# Edits to a minibinder against a Bifidobacteriaceae cold-shock protein

The target is a cold-shock protein from Bifidobacteriaceae.

Target sequence: MPSGRVRWFDAKKGFGFIESDDGHDVFLPQTALPKDTRDVRKGAKVEYSVIDGSKGPVAMDVTFVKSAPSLVKATRPKPDDMSAIVEDLIKLLDSAGNQLRRHRYPSASDSKKLATLLRAVADNFDVQE

Starting binder sequence: MQTRRQLEMTIGYFFDEFARARREAENAPDPVEGRRRYRRTVTEGLPVLRDTIREYRRARRAQ

Computed backbone of the complex, before any changes:
Amino acid sequence: MPSGRVRWFDAKKGFGFIESDDGHDVFLPQTALPKDTRDVRKGAKVEYSVIDGSKGPVAMDVTFVKSAPSLVKATRPKPDDMSAIVEDLIKLLDSAGNQLRRHRYPSASDSKKLATLLRAVADNFDVQE
Amino acid sequence: MQTRRQLEMTIGYFFDEFARARREAENAPDPVEGRRRYRRTVTEGLPVLRDTIREYRRARRAQ
């Protein structure tokens, strides 16, 4: 999958350019961006598909590549705070396990809360150095 | 802030889009909707294309 970084994007004009990892420019129309994209930062890492335009490559189906789920170690919660989060997660998992044994998933609200905590905990154990 | 090469790519993109939108309108299963989409594409793109062409000509003269 081609990848690169946004050189710039002009929201008023509705286009910009990507610098591909190979070092060449790729035209970035607003229509290639994910729905409801509001801010396109210079230097944002992207993956995209390429169409050959008459004057050069044009991006489509752009995805912004975040460094999620990884975090720099220095931005982790303190261990005491993380312990409290883990305790809450254990309680939610225990409740979910009981409901699953009764052949039911947790409510949509509880499922979303559980998923949010699972992602947050995973991100803070799986840090990037 | 476009380079000369970027200006050429931008101009090419809008001409490609106009040509594609025209072909889609000519082949549309609903010709009224096809013409409407073509007209929108041109109406929205023409001011940007015009400004880009002006910038390109200015950049060429400055060399």
């Amino acid at each position: 999958m081609p990848s690169g970084r946004v050189r710039w994007f002009d929201a008023k004009k509705g286009f910009g350019f990507i610098e591909s990892d190979d070092g060449h420019d790729v035209f970035l129309p607003q229509t290639a961006l994910p729905k409801d994209t509001r801010d396109v930062r210079k230097g944002a890492k992207v993956e995209y598909s390429v169409i050959d335009g008459s004057k050069g490559p044009v991006a489509m189906d752009v995805t912004f590549v975040k460094s999620a789920p990884s975090l720099v170690k220095a931005t982790r919660p303190k261990p005491d705070d993380m312990s409290a989060i883990v305790e809450d997660l254990i309680k939610l998992l225990d409740s979910a396990g009981n409901q699953l044994r009764r052949h039911r998933y947790p409510s949509a609200s509880d499922s979303k809360k559980l998923a949010t905590l699972l992602r947050a905990v995973a991100d803070n154990f799986d840090v990037q150095e | 802030m476009q380079t000369r090469r970027q200006l050429e790519m931008t101009i090419g993109y809008f001409f490609d889009e106009f040509a594609r939108a025209r072909r889609e309108a000519e082949n549309a299963p609903d010709p009224v909707e096809g013409r409407r989409r073509y007209r929108r594409t041109v109406t929205e793109g023409l001011p940007v294309l015009r400004d880009t062409i002006r910038e390109y000509r200015r950049a060429r003269r400055a060399q």

All structures and binding outcomes here come from computation, and none is measured.

## The binder's N-terminus and the face of its first helix

The starting design is the first reference, and each variant is built on the current reference and compared with it. The first edit is Met1 to Gly, at a binder loop residue with no stable target contact. Computed binding goes down, and the edit is dropped. The variant has no well-defined position on the target, which the contacts do not explain.

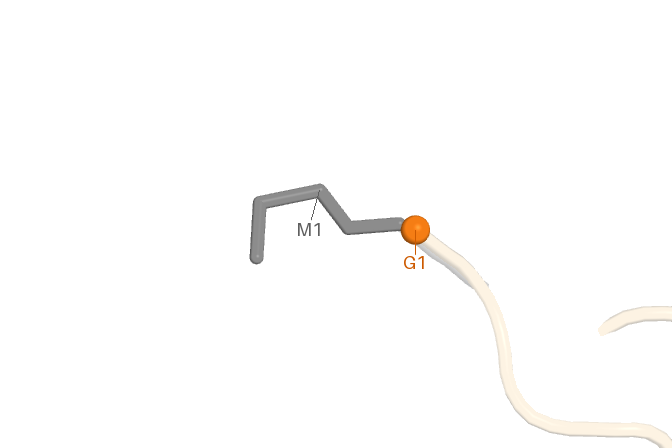
Met1 to Gly, with the old side chain gray and the new one orange; target residues, blue in close-ups, are too distant to appear. In every panel, a dashed line is a polar contact in that particular model; the discussion ignores those that don't recur across predictions.

The next variant combines Gln2 to Trp with Met9 to Arg. Gln2, in the N-terminal loop, rests on target Trp8 and Phe15, while Met9, in helix 1, lies against target Phe17, Asp25, Val26, Gly56 and Pro57. Computed binding goes down sharply, and no reliable complex emerges. Burying a charge at position 9 may be costly, but the bulky tryptophan could also contribute.

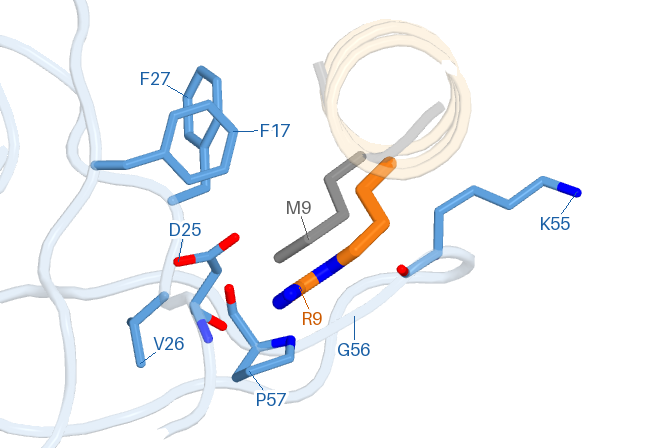
Met9 to Arg, overlaid on the reference pose near target Phe17, Asp25, Val26 and Pro57.

Phe14 to Lys replaces a helix 1 ring that touches target Phe15. This sends computed binding far down. The binder's placement becomes uncertain, probably because a flexible, charged side chain is a poor substitute in a contact between aromatic rings.

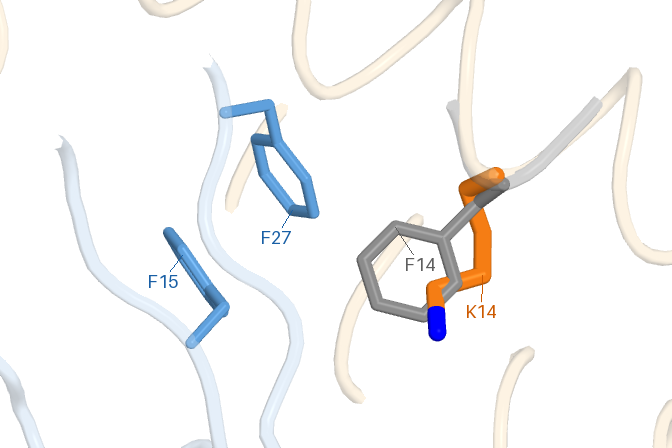
Phe14 to Lys, overlaid on the reference pose beside target Phe15 and Phe27.

Gln6 to Ile and Tyr13 to Ser are made together in helix 1. Gln6 lies against target Phe17 and Asp25 and hydrogen bonds to the latter; Tyr13 covers target Phe27, Pro29 and Val58. Computed binding goes down by a wide margin, with no dependable pose. Isoleucine cannot make the side-chain hydrogen bond and serine cannot cover the nonpolar patch, so either could be responsible.

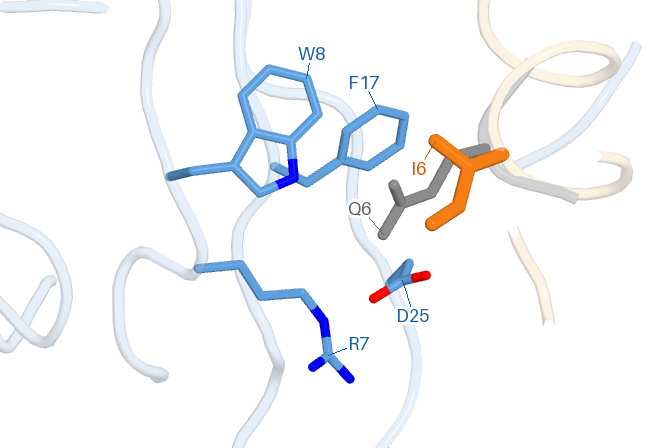
Gln6 to Ile, overlaid on the reference pose near target Arg7, Trp8, Phe17 and Asp25.

Phe14 to Trp enlarges the binder ring that meets target Phe15. Computed binding goes down, though less than with lysine. The pose is again uncertain, but the comparison suggests that aromatic character helps here and that the smaller phenyl ring fits better.

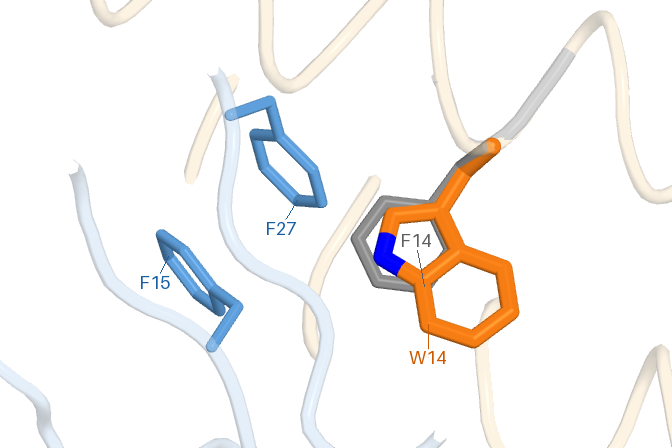
Phe14 to Trp, beside target Phe15 and Phe27.

One variant alters helix 1 with Gln6 to Glu, Glu8 to Leu, Thr10 to Ile and Glu17 to Arg. Gln6 contacts target Phe17 and Asp25, Glu8 grazes target Lys55, Thr10 sits against target Phe15 and Phe27, and Glu17 has no lasting contact. Together the edits take computed binding far down and leave the complex poorly defined. Repulsion between the new Glu6 and target Asp25 is plausible, although no edit is isolated.

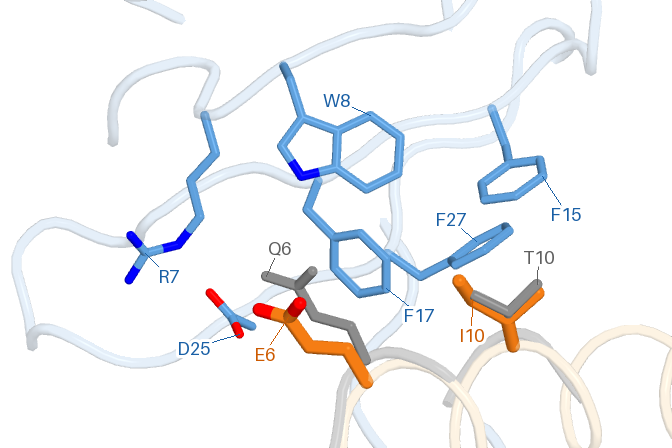
Gln6 to Glu and Thr10 to Ile, overlaid on the reference pose near target Phe15, Phe17, Asp25 and Phe27.

Gln2 to Met changes the loop residue that rests on target Trp8 and Phe15. Computed binding goes up, and this variant replaces the starting design as the reference. Met2 touches the same rings. Methionine is about as long and flexible as glutamine, and its nonpolar thioether probably suits an aromatic surface better than an amide does.

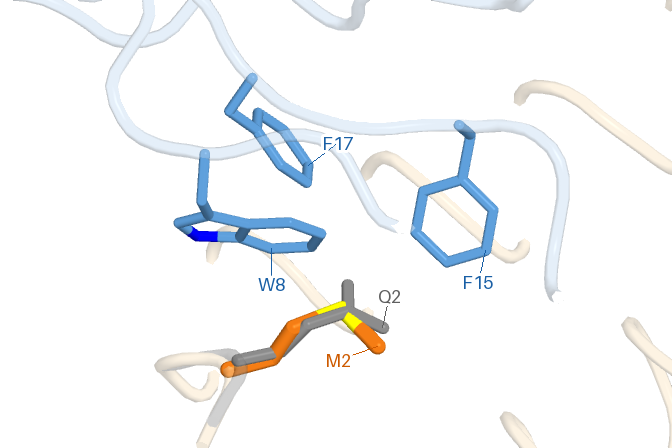
Gln2 to Met, with target Trp8, Phe15 and Phe17.

## The target's Ser54–Lys55 loop and its aromatic strands

Asp16 to Leu replaces a helix 1 residue that hydrogen bonds to both the backbone and side chain of target Ser54. Computed binding goes down steeply. The binder is no longer placed reliably, and since a leucine side chain cannot accept hydrogen bonds, the likely cause is the loss of a polar anchor on this target loop.

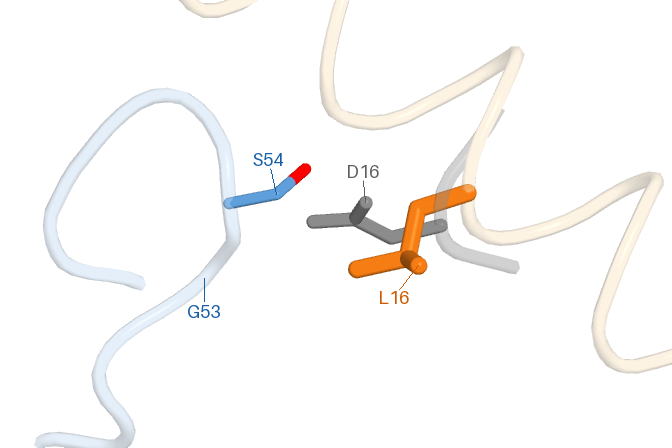
Asp16 to Leu, near target Gly53 and Ser54.

Glu8 to Tyr is paired with Tyr13 to Trp. Glu8 only brushes target Lys55, whereas Tyr13 lies across target Phe27, Pro29 and Val58. With this pair computed binding goes up, and both edits enter the reference.

Tyr8 now lies along target Lys55 and hydrogen bonds to it, and Trp13 covers the same patch as the tyrosine did. In binder helix 2, Thr52 takes over from Val48 against target Phe15, and Glu55 forms a salt bridge with target Lys13. Binder Arg5 loses its hydrogen bond to the backbone of target Lys55. The gain could come from either new ring or from these rearranged contacts.

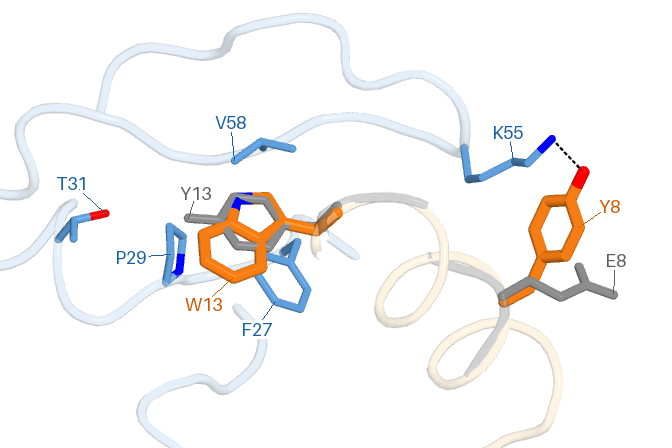
Tyr13 to Trp and Glu8 to Tyr, with target Phe27, Pro29, Lys55 and Val58.

The next variant reverses those changes, with Tyr8 to Glu and Trp13 to Tyr, and adds Tyr38 to Glu and Thr43 to Ser in helix 2. Tyr8 engages target Lys55 and Trp13 the patch around target Phe27, while neither helix 2 residue has a stable target contact. Computed binding goes up, making this the reference.

The earlier contacts return, including those of binder Arg5 and Val48, and those of binder Thr52 and Glu55 disappear. Only Glu38 and Ser43 distinguish this design from the Gln2 to Met variant, so together they account for its predicted advantage over that design. Neither engages the target, and the contacts offer no explanation.

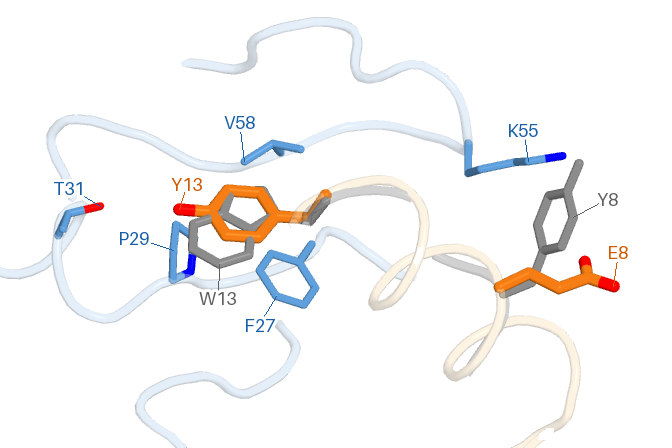
Trp13 to Tyr and Tyr8 to Glu, with target Phe27, Pro29, Lys55 and Val58.

Gln6 to Arg comes with Thr10 to Leu. In the reference, Gln6 touches target Phe17 and hydrogen bonds to target Asp25, and Thr10 sits against target Phe15 and Phe27. Computed binding goes far down, and no clear pose is found. Arginine near an aspartate and leucine near aromatic rings look chemically reasonable, but one or both may be too large for the space.

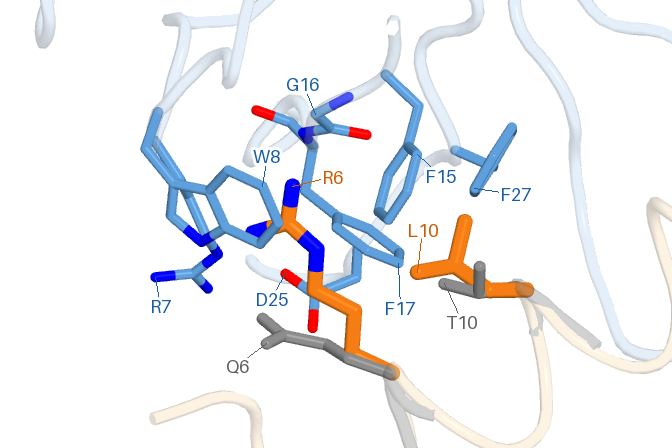
Gln6 to Arg and Thr10 to Leu, overlaid on the reference pose near target Phe15, Phe17, Asp25 and Phe27.

Asp16 to Gly and Val48 to Phe change the binder's hydrogen-bond partner for target Ser54 and its helix 2 contact with target Phe15. Computed binding goes down heavily. Gly16 has no stable contact, and Phe48 meets target Lys13 instead of Phe15. Losing the Ser54 bonds would fit the result for Asp16 to Leu, though glycine's low helix propensity or the larger residue at 48 may also matter.

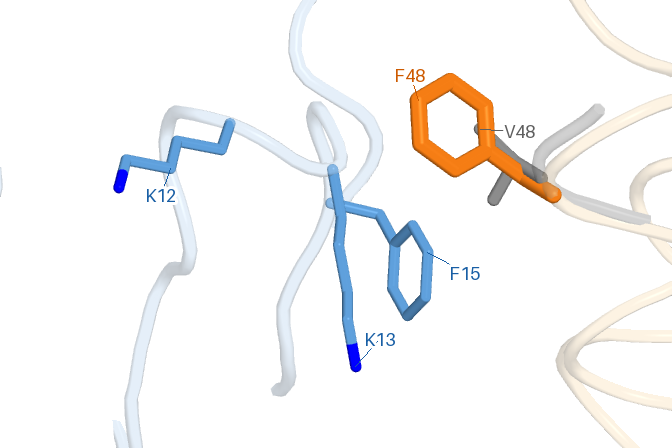
Val48 to Phe, near target Lys12, Lys13 and Phe15.

Arg5 to Ser shortens the helix 1 side chain that hydrogen bonds to the backbone of target Lys55. This edit alone brings computed binding far down. Ser5 makes no lasting contact, presumably because it cannot reach the loop. The variant with Tyr8 and Trp13 manages without this bond, but it retains the arginine and holds target Lys55 by other means.

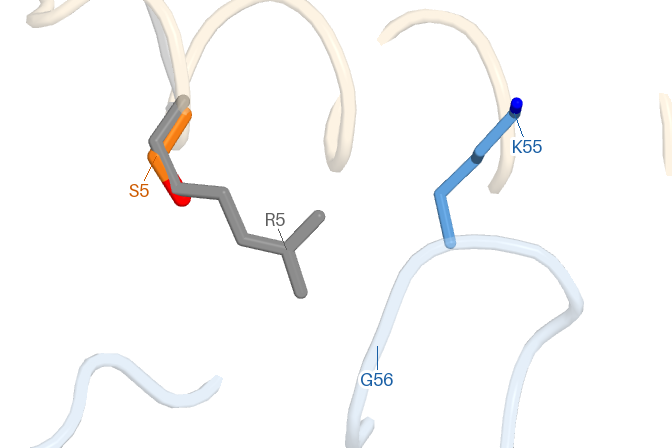
Arg5 to Ser, near target Lys55 and Gly56.

## The rim of the interface near the binder's N-terminus

Glu8 to Leu is now made alone, at the residue that skims target Lys55. Computed binding goes down markedly. Leu8 is just as marginal a contact, but the binder shifts and its Arg5 loses the hydrogen bond to the target backbone. Glutamate may help orient Arg5 or complement the nearby lysine; leucine offers neither that charge nor the hydrogen bond seen with tyrosine.

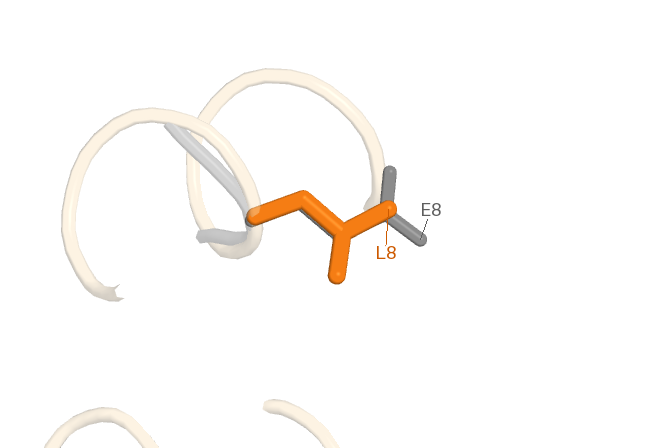
Glu8 to Leu, with no target residue near enough to be drawn.

Met2 to His alters the loop contact with target Trp8 and Phe15. Computed binding goes a long way down, and the pose becomes unreliable. A rigid, polar ring probably adapts to this surface less readily than the flexible chain of methionine or glutamine.

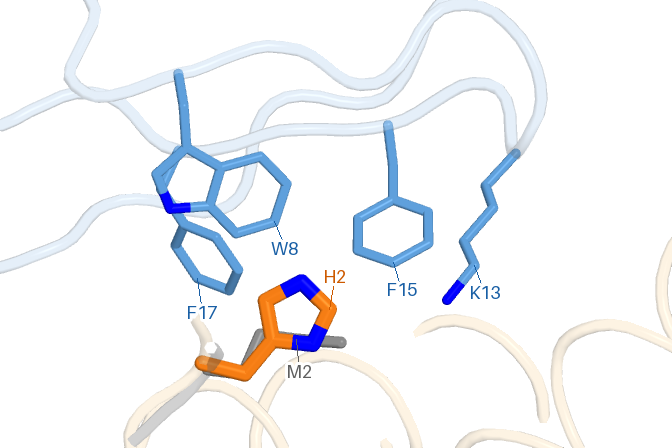
Met2 to His, with target Trp8, Lys13, Phe15 and Phe17.

Arg4 to Ile changes a residue early in helix 1 that has no persistent contact with the target. Computed binding goes up, and Ile4 is carried into the reference. The isoleucine also stays clear of steady contact, so the interface does not explain the gain. An indirect effect on the start of the helix is possible.

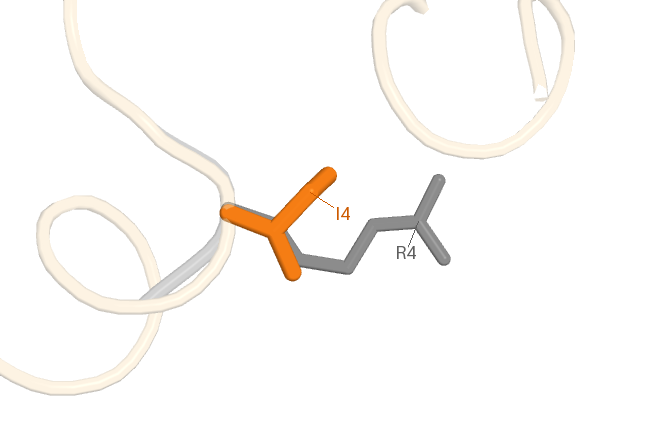
Arg4 to Ile, with no target residue near enough to be drawn.

## The center of the interface

Tyr13 to His puts a smaller ring at the binder position that spans target Phe27, Pro29 and Val58. Computed binding goes down sharply. His13 still touches target Phe27 and Pro29 but loses Val58, while binder Gln6 gains close contact with target Asp25. Since tyrosine and tryptophan both span the whole patch, a large, mostly nonpolar ring appears to be preferred.

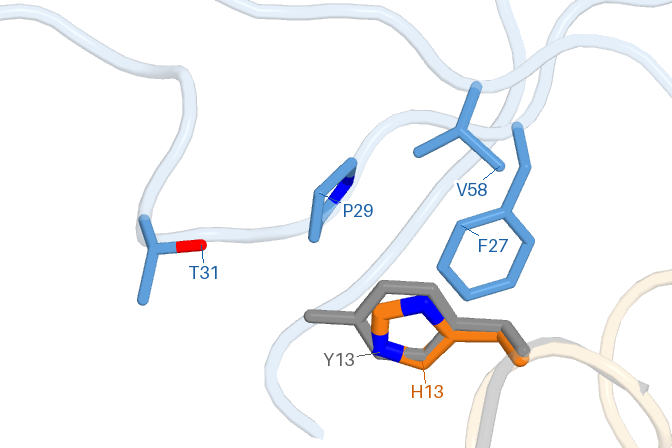
Tyr13 to His, with target Phe27, Pro29, Thr31 and Val58.

Met9 to Trp enlarges the side chain that sits among target Phe17, Asp25, Val26, Gly56 and Pro57. Here computed binding goes far down. Trp9 keeps those contacts, adds target Phe27 and Lys55, and hydrogen bonds to the backbone of target Gly56 and Pro57. The contacts therefore do not explain the loss. The rigid indole may strain a site that accommodates methionine, and touching more of the target need not mean fitting it better.

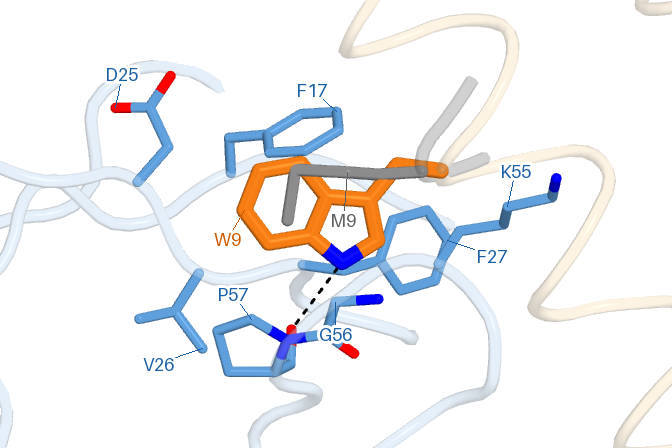
Met9 to Trp, among target Phe17, Asp25, Val26, Phe27, Lys55, Gly56 and Pro57.

Another variant combines Arg5 to Thr, Gln6 to Val, Met9 to Arg and Phe14 to Ile. On the target, the old residues respectively engage the Lys55 backbone, Phe17 and Asp25, the site around Val26 and Pro57, and Phe15. Computed binding goes down greatly, and the binder has no dependable placement. Lost hydrogen bonds, a buried charge and a missing aromatic ring could all contribute, and their effects cannot be separated.

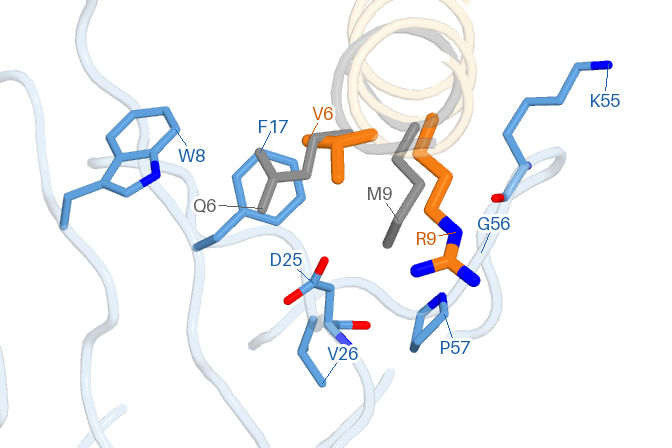
Met9 to Arg and Gln6 to Val, overlaid on the reference pose near target Trp8, Phe17, Asp25 and Pro57.

## The interface as a whole

The best design is the reference established by Arg4 to Ile. It differs from the start by Gln2 to Met, Arg4 to Ile, Tyr38 to Glu and Thr43 to Ser. Its computed binding is far above that of the starting design, and its interface is predicted with confidence. Of the changed residues, only Met2 steadily contacts the target.

Final binder sequence: MMTIRQLEMTIGYFFDEFARARREAENAPDPVEGRRRERRTVSEGLPVLRDTIREYRRARRAQ

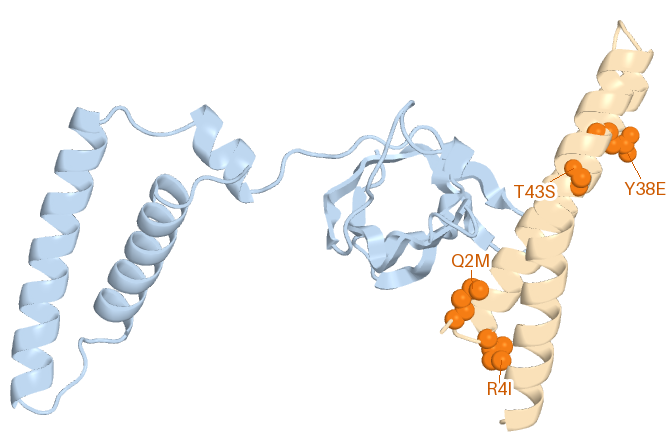
The whole final complex, with the target pale blue, the binder pale orange and side chains that differ from the start as orange spheres.

The predictions favor a binder that covers the target's aromatic strands with closely sized, largely nonpolar side chains. Flexible methionines suit binder position 2, against target Trp8 and Phe15, and position 9, between target Phe17 and Pro57. Position 13 calls for a large aromatic ring reaching from target Phe27 to Val58, and position 14 for phenylalanine beside target Phe15. Binder Thr10 and Val48 complete this surface, although their replacements are tested only alongside other edits.

The predictions also favor keeping the polar contacts: binder Asp16 with target Ser54, binder Arg5 with the backbone of target Lys55 and, on less direct evidence, binder Gln6 with target Asp25. Binder Glu8 is preferred to leucine despite its marginal contact, and Ile4 and the Glu38 and Ser43 pair help for reasons the contacts do not reveal. The changes to avoid, by these predictions, are histidine at binder positions 2 or 13, tryptophan at 9 or 14, lysine at 14, leucine at 8 or 16, and a short side chain at 5.